# Design review: a minibinder against bacterial thioredoxin

The starting design is a 66-residue minibinder that meets its target, a bacterial thioredoxin, with its N-terminal loop, two strands and second helix.

Target sequence: MGRQEPEESESKSAGREGAAPIHVTDDEFEEKVLRSPVPVIVDFWAPWCMPCRMIAPALEQLAAEYAGRMIVAKVNTDENPRWAIQFGVQGIPTLLFVKDGQVVDRIVGAVPIGHIRQRLEAMLN

Starting design: QYYYLTEKELKKLEERKPELLKKYDIKEILVEKEENGYLLGPYFNGNVSFLEAGRRVKELYEEIRR

Here is the predicted structure of the unmutated complex.
Amino acid sequence: MGRQEPEESESKSAGREGAAPIHVTDDEFEEKVLRSPVPVIVDFWAPWCMPCRMIAPALEQLAAEYAGRMIVAKVNTDENPRWAIQFGVQGIPTLLFVKDGQVVDRIVGAVPIGHIRQRLEAMLN
Amino acid sequence: QYYYLTEKELKKLEERKPELLKKYDIKEILVEKEENGYLLGPYFNGNVSFLEAGRRVKELYEEIRR
Repeated sequence: MGRQEPEESESKSAGREGAAPIHVTDDEFEEKVLRSPVPVIVDFWAPWCMPCRMIAPALEQLAAEYAGRMIVAKVNTDENPRWAIQFGVQGIPTLLFVKDGQVVDRIVGAVPIGHIRQRLEAMLN
Repeated sequence: QYYYLTEKELKKLEERKPELLKKYDIKEILVEKEENGYLLGPYFNGNVSFLEAGRRVKELYEEIRR
């Protein structure tokens, strides 16, 4: 799945069409993450971060697998540092698990997809 | 999108690497050749926050691409 830069594609990403991770800016975070009607995994990452790259395929897979039940939101901290600072993120990658506007769990560092799925399943149940 | 350099940009980096590492306070830059180009892999001295690390690498990346 390619880049999610066009404004029109963002407006059309609701539901099944959002089966890939979405790219979220500082100004979009409140609406797309905190006020999301479904749970969100937030991936704080950066273009120079190799461990971040290593977990990206797992996040792609989970976004497709759980489409409609949750969203994967990627936040590039080089361009959008506000919410990483707000949530006290001290290292990347960091995954925040957000449900009903509240952080309910977090994973720091690159981990296998099974660990991410286990935490996601806990959040969805 | 990860920081990939073209071959031309990699040559610029190689020609100026000692200067650029000193200028941006980066310990070392390794690159990996992949289908999309040459992936940057920076290393830093000491306890550099990821936000400061990102600022340094972004500025270096943008300078190489000019």

Binder residues Y3, P42, F50, A53 and V57 gather around the target's W48. The binder's F50 also reaches target T77 and the loop from V89 to I92, while its L39 and L51 rest on target M50 and I85, respectively. Binder Y2, Y4 and E34 make polar contacts with target R53.

All structures and binding outcomes here come from computation, and none from experiment. Each design makes two swaps in the parent sequence, meaning the best design so far.

## Y to G at position 4, L to F at position 40

The predicted effect of these swaps is to reduce binding relative to the parent sequence. Binder Y4 donates or accepts a hydrogen bond at target R53, and L40 only grazes target W48. The variant has no reliable pose. Glycine removes the bonding side chain and may loosen the loop, but the bulkier F40 could also contribute.

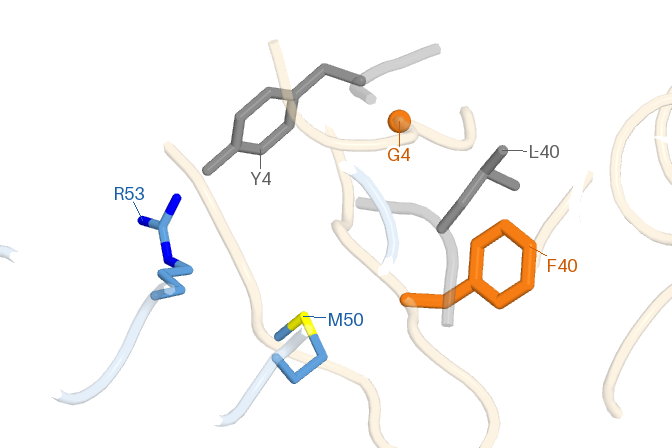
Y to G at position 4 and L to F at position 40 with target M50 and R53, showing old side chains in gray, new ones in orange and target residues in blue. The close-ups each come from a single predicted structure, whose polar contacts are dashed; the discussion ignores those that don't recur across predictions.

## Y to F at position 2, K to I at position 58

With these swaps, the binder likely ranks far below the parent sequence. Binder Y2 lies against target W45, P47, C52 and R53, hydrogen bonding to the backbone of the last two, while K58 skims target D78 and E79. The variant cannot be placed confidently, perhaps because it loses both a hydroxyl and a positive charge near acidic residues.

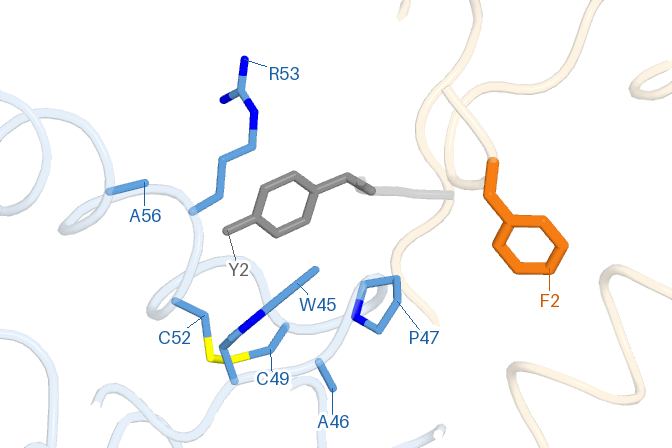
Y to F at position 2, overlaid on the parent pose, with target W45, P47, C52 and R53.

## Y to I at position 2, F to S at position 50

Against the target, this variant is predicted to perform far worse than the parent sequence. No dependable pose emerges. Isoleucine cannot reproduce the side-chain hydrogen bonds of binder Y2, and a small, polar serine probably leaves empty the space F50 fills between target W48, V89 and I92.

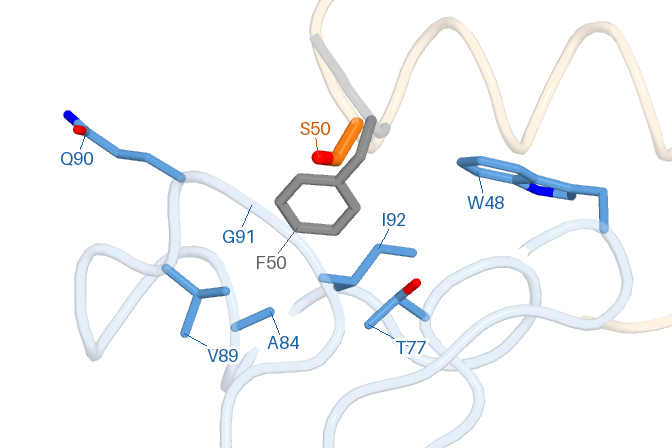
F to S at position 50, overlaid on the parent pose, with target W48, T77, V89 and I92.

## F to W at position 50, G to E at position 54

This pair sharply reduces modelled binding, and the pose becomes uncertain. Tryptophan may be too large for the site of binder F50. Binder G54 sits just within reach of target W48 and D78, so glutamate there could add both crowding and charge repulsion.

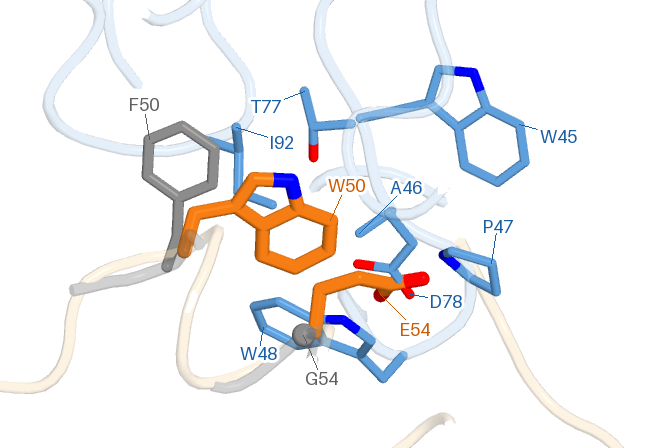
F to W at position 50 and G to E at position 54, overlaid on the parent pose, with target W48, T77 and D78.

## Q to K at position 1, L to V at position 30

This design likely ranks above the parent sequence, and both swaps are carried forward. Binder Q1 only brushes target W45 and P47, whereas K1 makes a backbone hydrogen bond to target D78. Position 30 has no steady target contact before or after.

The pose shifts: binder E32 gains a salt bridge with target R53, and Y43 settles onto target M50 and P51. Binder Y2 gives up its bond to target C52 and its packing on R53, and Y3 loses its backbone bond to target P47. The new strand contacts may outweigh these losses, though neither swap can be credited alone.

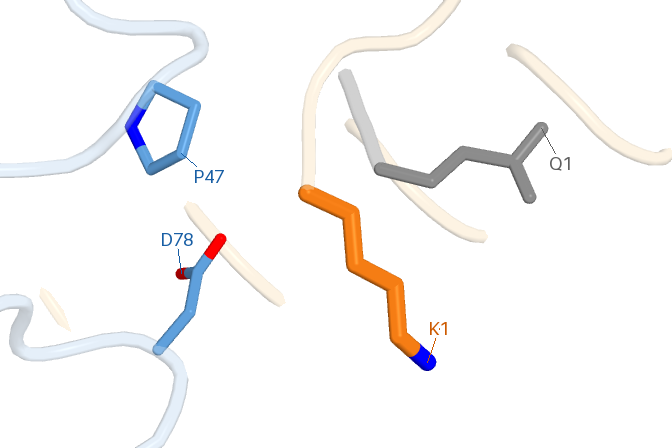
Q to K at position 1, with the old binder laid onto the new pose beside target P47 and D78.

## Y to W at position 43, F to L at position 50

The variant is expected to perform far worse than the parent sequence. Binder F50 now nestles among target T77, P81, A84, V89 and I92, with a backbone-to-backbone bond to Q90. Leucine may underfill this largely hydrophobic pocket, and W43 may fit poorly on target M50 and P51, but no trustworthy pose shows which matters.

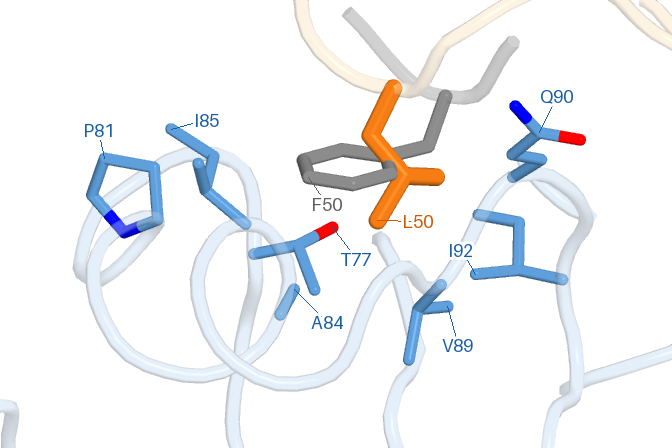
F to L at position 50 with target T77, P81, A84, V89 and I92.

## K to Q at position 1, L to I at position 39

These swaps lower predicted binding relative to the parent sequence. The restored Q1 hydrogen bonds to target H23 instead of D78, and I39 touches target M50 as well as R53. In a shifted pose, binder Y2 and Y3 regain contacts, but Y43 leaves target M50 and P51, and F44 leaves target W48. Losing that aromatic packing plausibly costs more than the loop recovers.

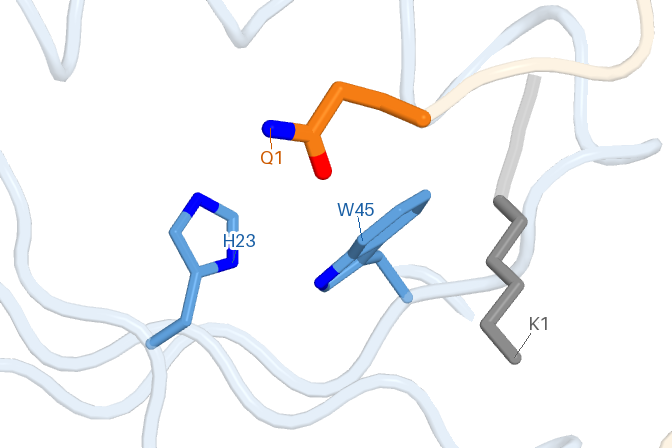
K to Q at position 1, with the old binder laid onto the new pose beside target H23 and W45.

## F to V at position 44, S to I at position 49

With this pair, the binder likely falls below the parent sequence. Binder position 44 moves from target W48 to P51. Where S49 hardly reaches target Q90, I49 lies against target W48, C49 and P51 and forms a backbone bond with I92. The pose shifts, however, and the binder loses links from K1 to target D78, E32 to R53 and Y43 to M50. The added contacts apparently do not compensate.

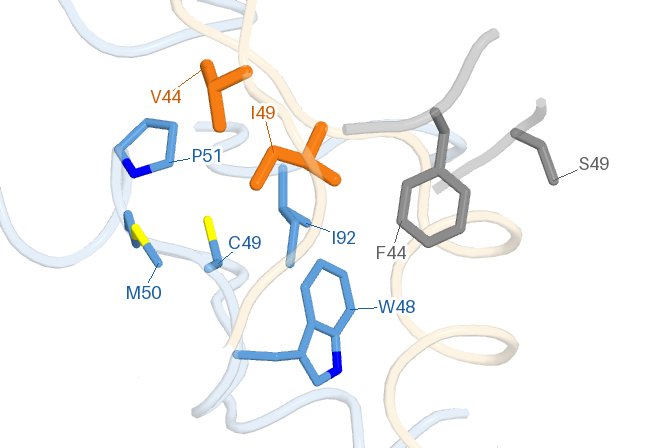
F to V at position 44 and S to I at position 49, with the old binder laid onto the new pose beside target W48, P51 and I92.

## F to N at position 50, G to N at position 54

This variant's computed performance is far worse than that of the parent sequence. Its placement is unresolved. Asparagine at binder position 50 offers a polar amide to a mostly nonpolar pocket, and at 54 it adds a side chain where there may be little room beside target W48.

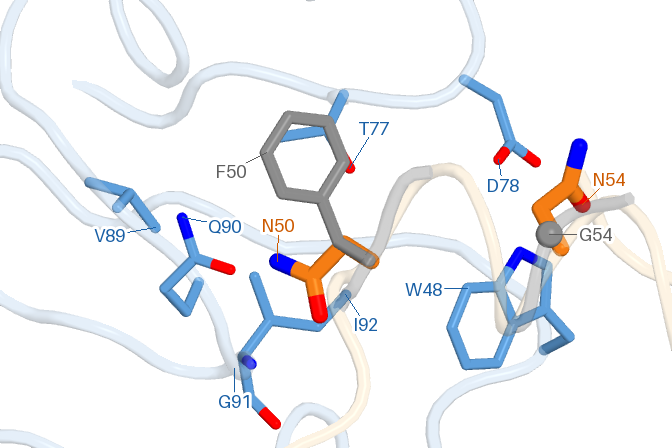
F to N at position 50 and G to N at position 54, overlaid on the parent pose, with target W48, D78 and I92.

## E to R at position 32, G to A at position 54

The modelled effect is a large loss of binding, with no convincing pose. Binder E32 leans on target M50 and pairs with R53, so arginine would replace attraction with repulsion. Even alanine's methyl at position 54 might crowd target W48, although the charge reversal could account for the result alone.

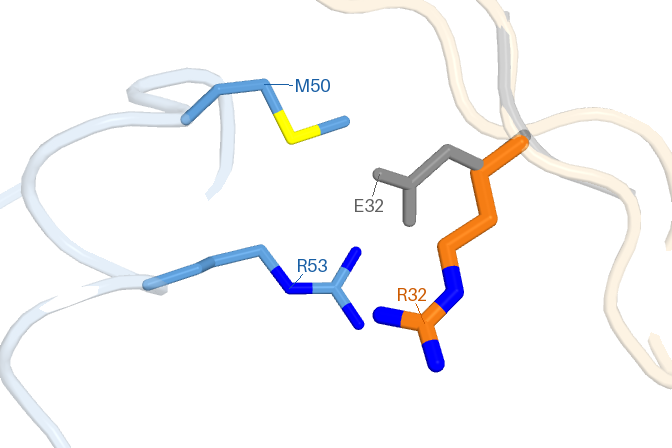
E to R at position 32, overlaid on the parent pose, with target M50 and R53.

## Y to P at position 3, P to I at position 42

With these swaps, the binder likely outranks the parent sequence, and it becomes the new parent. Binder P42 has only marginal contact with target W48, but I42 presses against it and forms a backbone-to-backbone hydrogen bond. Unlike proline, isoleucine has a backbone NH and suits a strand, which may explain the gain.

Binder position 3, which could also contribute, moves from target W48 to P47. Binder Y2 replaces K1 as the partner of target D78, and L40 gains a backbone bond to target R53. Packing of Y2 on target P47 and of E32 on target M50 drops away.

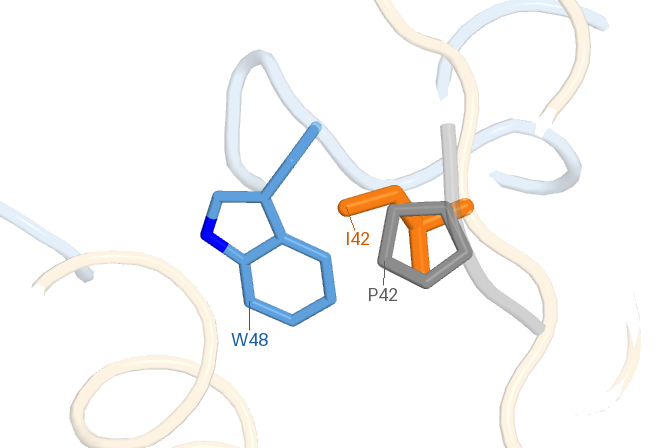
P to I at position 42 with target W48.

## L to N at position 39, F to V at position 50

Against the target, this design is predicted to do far worse than the parent sequence. It finds no well-defined pose. Valine is hydrophobic but probably too short to span the pocket of binder F50, and asparagine removes the nonpolar surface that L39 lays along target R53.

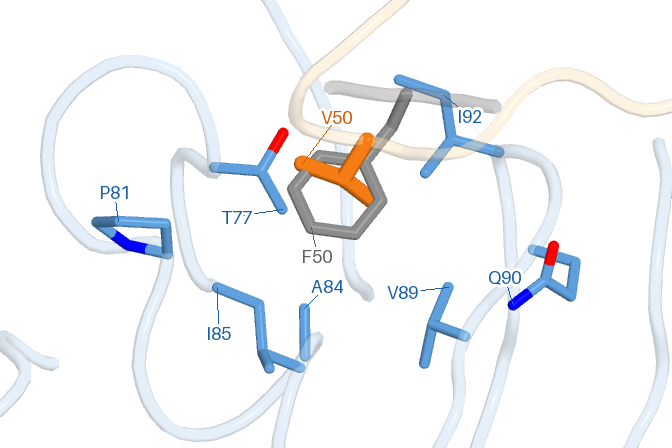
F to V at position 50 with target T77, P81, A84, V89 and I92.

## R to K at position 16, V to I at position 57

These swaps do essentially nothing to predicted binding, and the parent sequence stays. Binder position 16 has no stable target contact with either residue. I57 rests on target W48 just as V57 does, suggesting room for an extra carbon but no reward for it.

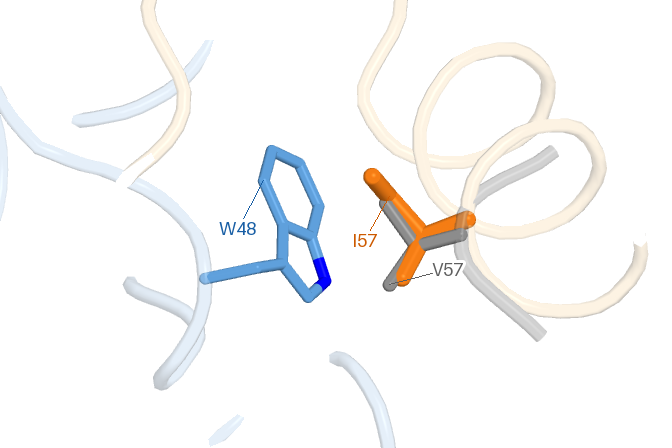
V to I at position 57 with target W48.

## K to L at position 17, L to F at position 20

This binder likely ranks above the parent sequence, and both swaps are kept. Both positions lie in the binder's first helix and make no lasting target contact before or after, so the contacts do not explain the gain. Better packing within the binder is one possibility.

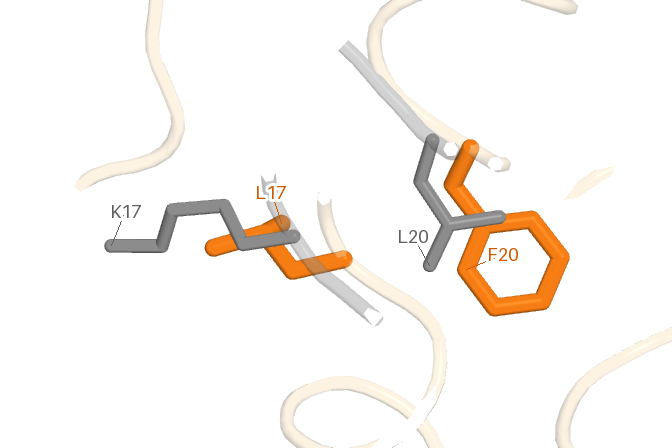
K to L at position 17 and L to F at position 20, with no target residue close enough to draw.

## Y to I at position 43, G to W at position 54

The variant is expected to fare far worse than the parent sequence, and its pose is unreliable. Isoleucine removes the ring that binder Y43 lays over target M50 and P51. Tryptophan at position 54 puts the largest side chain where glycine already approaches target W48 and D78, and may push the helix away.

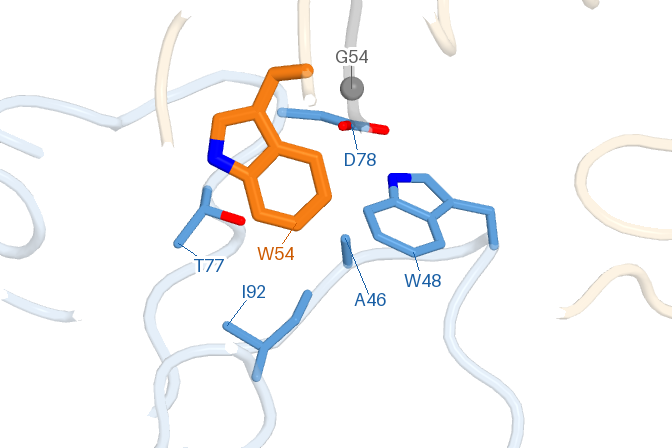
G to W at position 54 with target W48, T77, D78 and I92.

## A to M at position 53, V to T at position 57

This pair greatly reduces computed binding relative to the parent sequence. Both new residues still touch target W48, but binder F50 loses its packing on target P81 and its backbone bond with Q90. The longer methionine may lever the helix out of position, while threonine brings a polar hydroxyl to a hydrophobic contact.

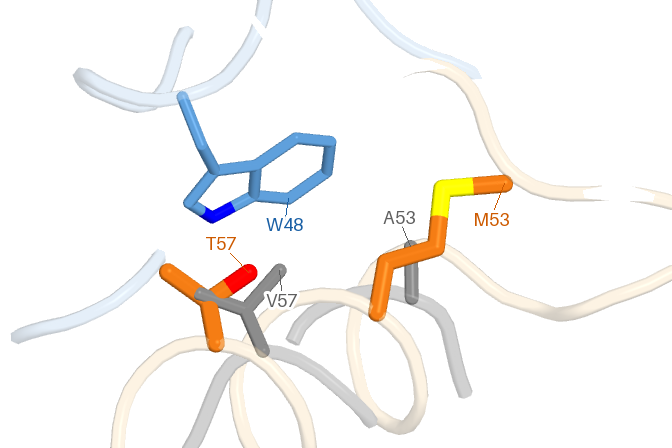
A to M at position 53 and V to T at position 57 with target W48.

## E to D at position 32, I to V at position 42

With these swaps, the binder likely ranks alongside the parent sequence, which is retained. Binder D32 keeps the salt bridge to target R53 without touching M50, and V42 keeps both the packing and the backbone bond at target W48. Binder Y43 loses target P51, while F50 gains packing on target Q90. The preserved charge and backbone bond seem to matter more than side-chain length.

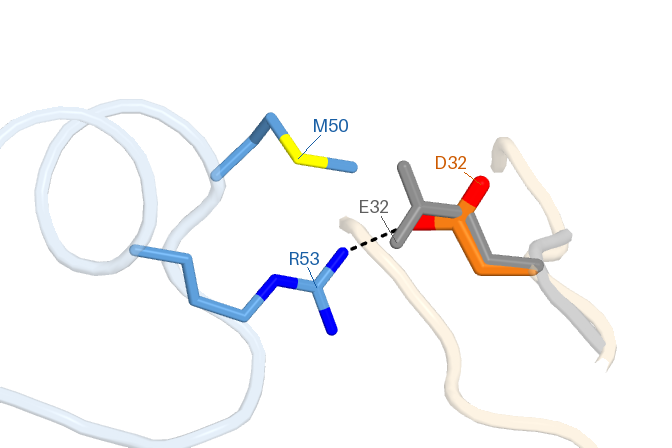
E to D at position 32, with the old binder laid onto the new pose beside target M50 and R53.

## The final design and what the target wants

The best design overall comes from K to L at position 17 and L to F at position 20. It also inherits K1, P3, V30 and I42. Its predicted binding is far better than the starting design's, and its interface is modelled with confidence.

Final design: KYPYLTEKELKKLEERLPEFLKKYDIKEIVVEKEENGYLLGIYFNGNVSFLEAGRRVKELYEEIRR

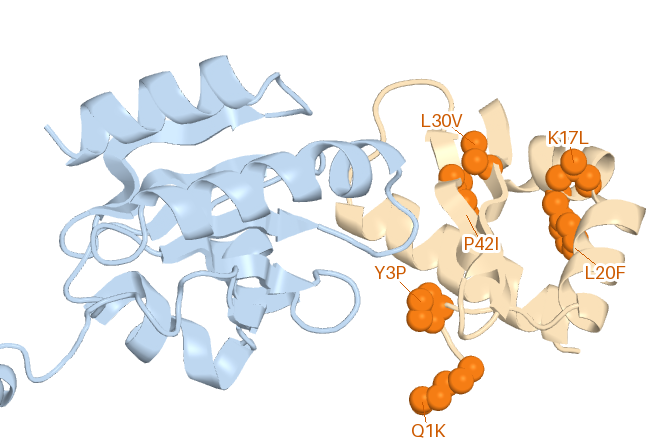
The final complex, with the target in pale blue, the binder in pale orange and side chains that differ from the start as orange spheres.

The predictions favor phenylalanine at binder position 50, in the pocket formed by target T77, P81, A84, V89 and I92, with L51 next door on target I85. Every design with S, W, L, N or V at position 50 ranks far lower, although each carries a second swap.

Around target W48, they favor a hydrophobic cradle: isoleucine or valine at binder position 42, with its backbone bond, along with F44, a small A53, and valine or isoleucine at 57. Glycine is the safest choice at 54, since all its replacements, again in paired swaps, accompany large predicted losses.

At target M50, P51 and R53, they favor an acidic residue at binder position 32, leucine at 39 and tyrosine at 43, supported by the backbone bond from L40. The binder's N-terminal loop appears more adaptable, ending with Y2 on target D78 and P3 on target P47. The changes to avoid are a positive charge facing target R53, polar replacements at hydrophobic contacts, and added bulk at binder positions 53 and 54.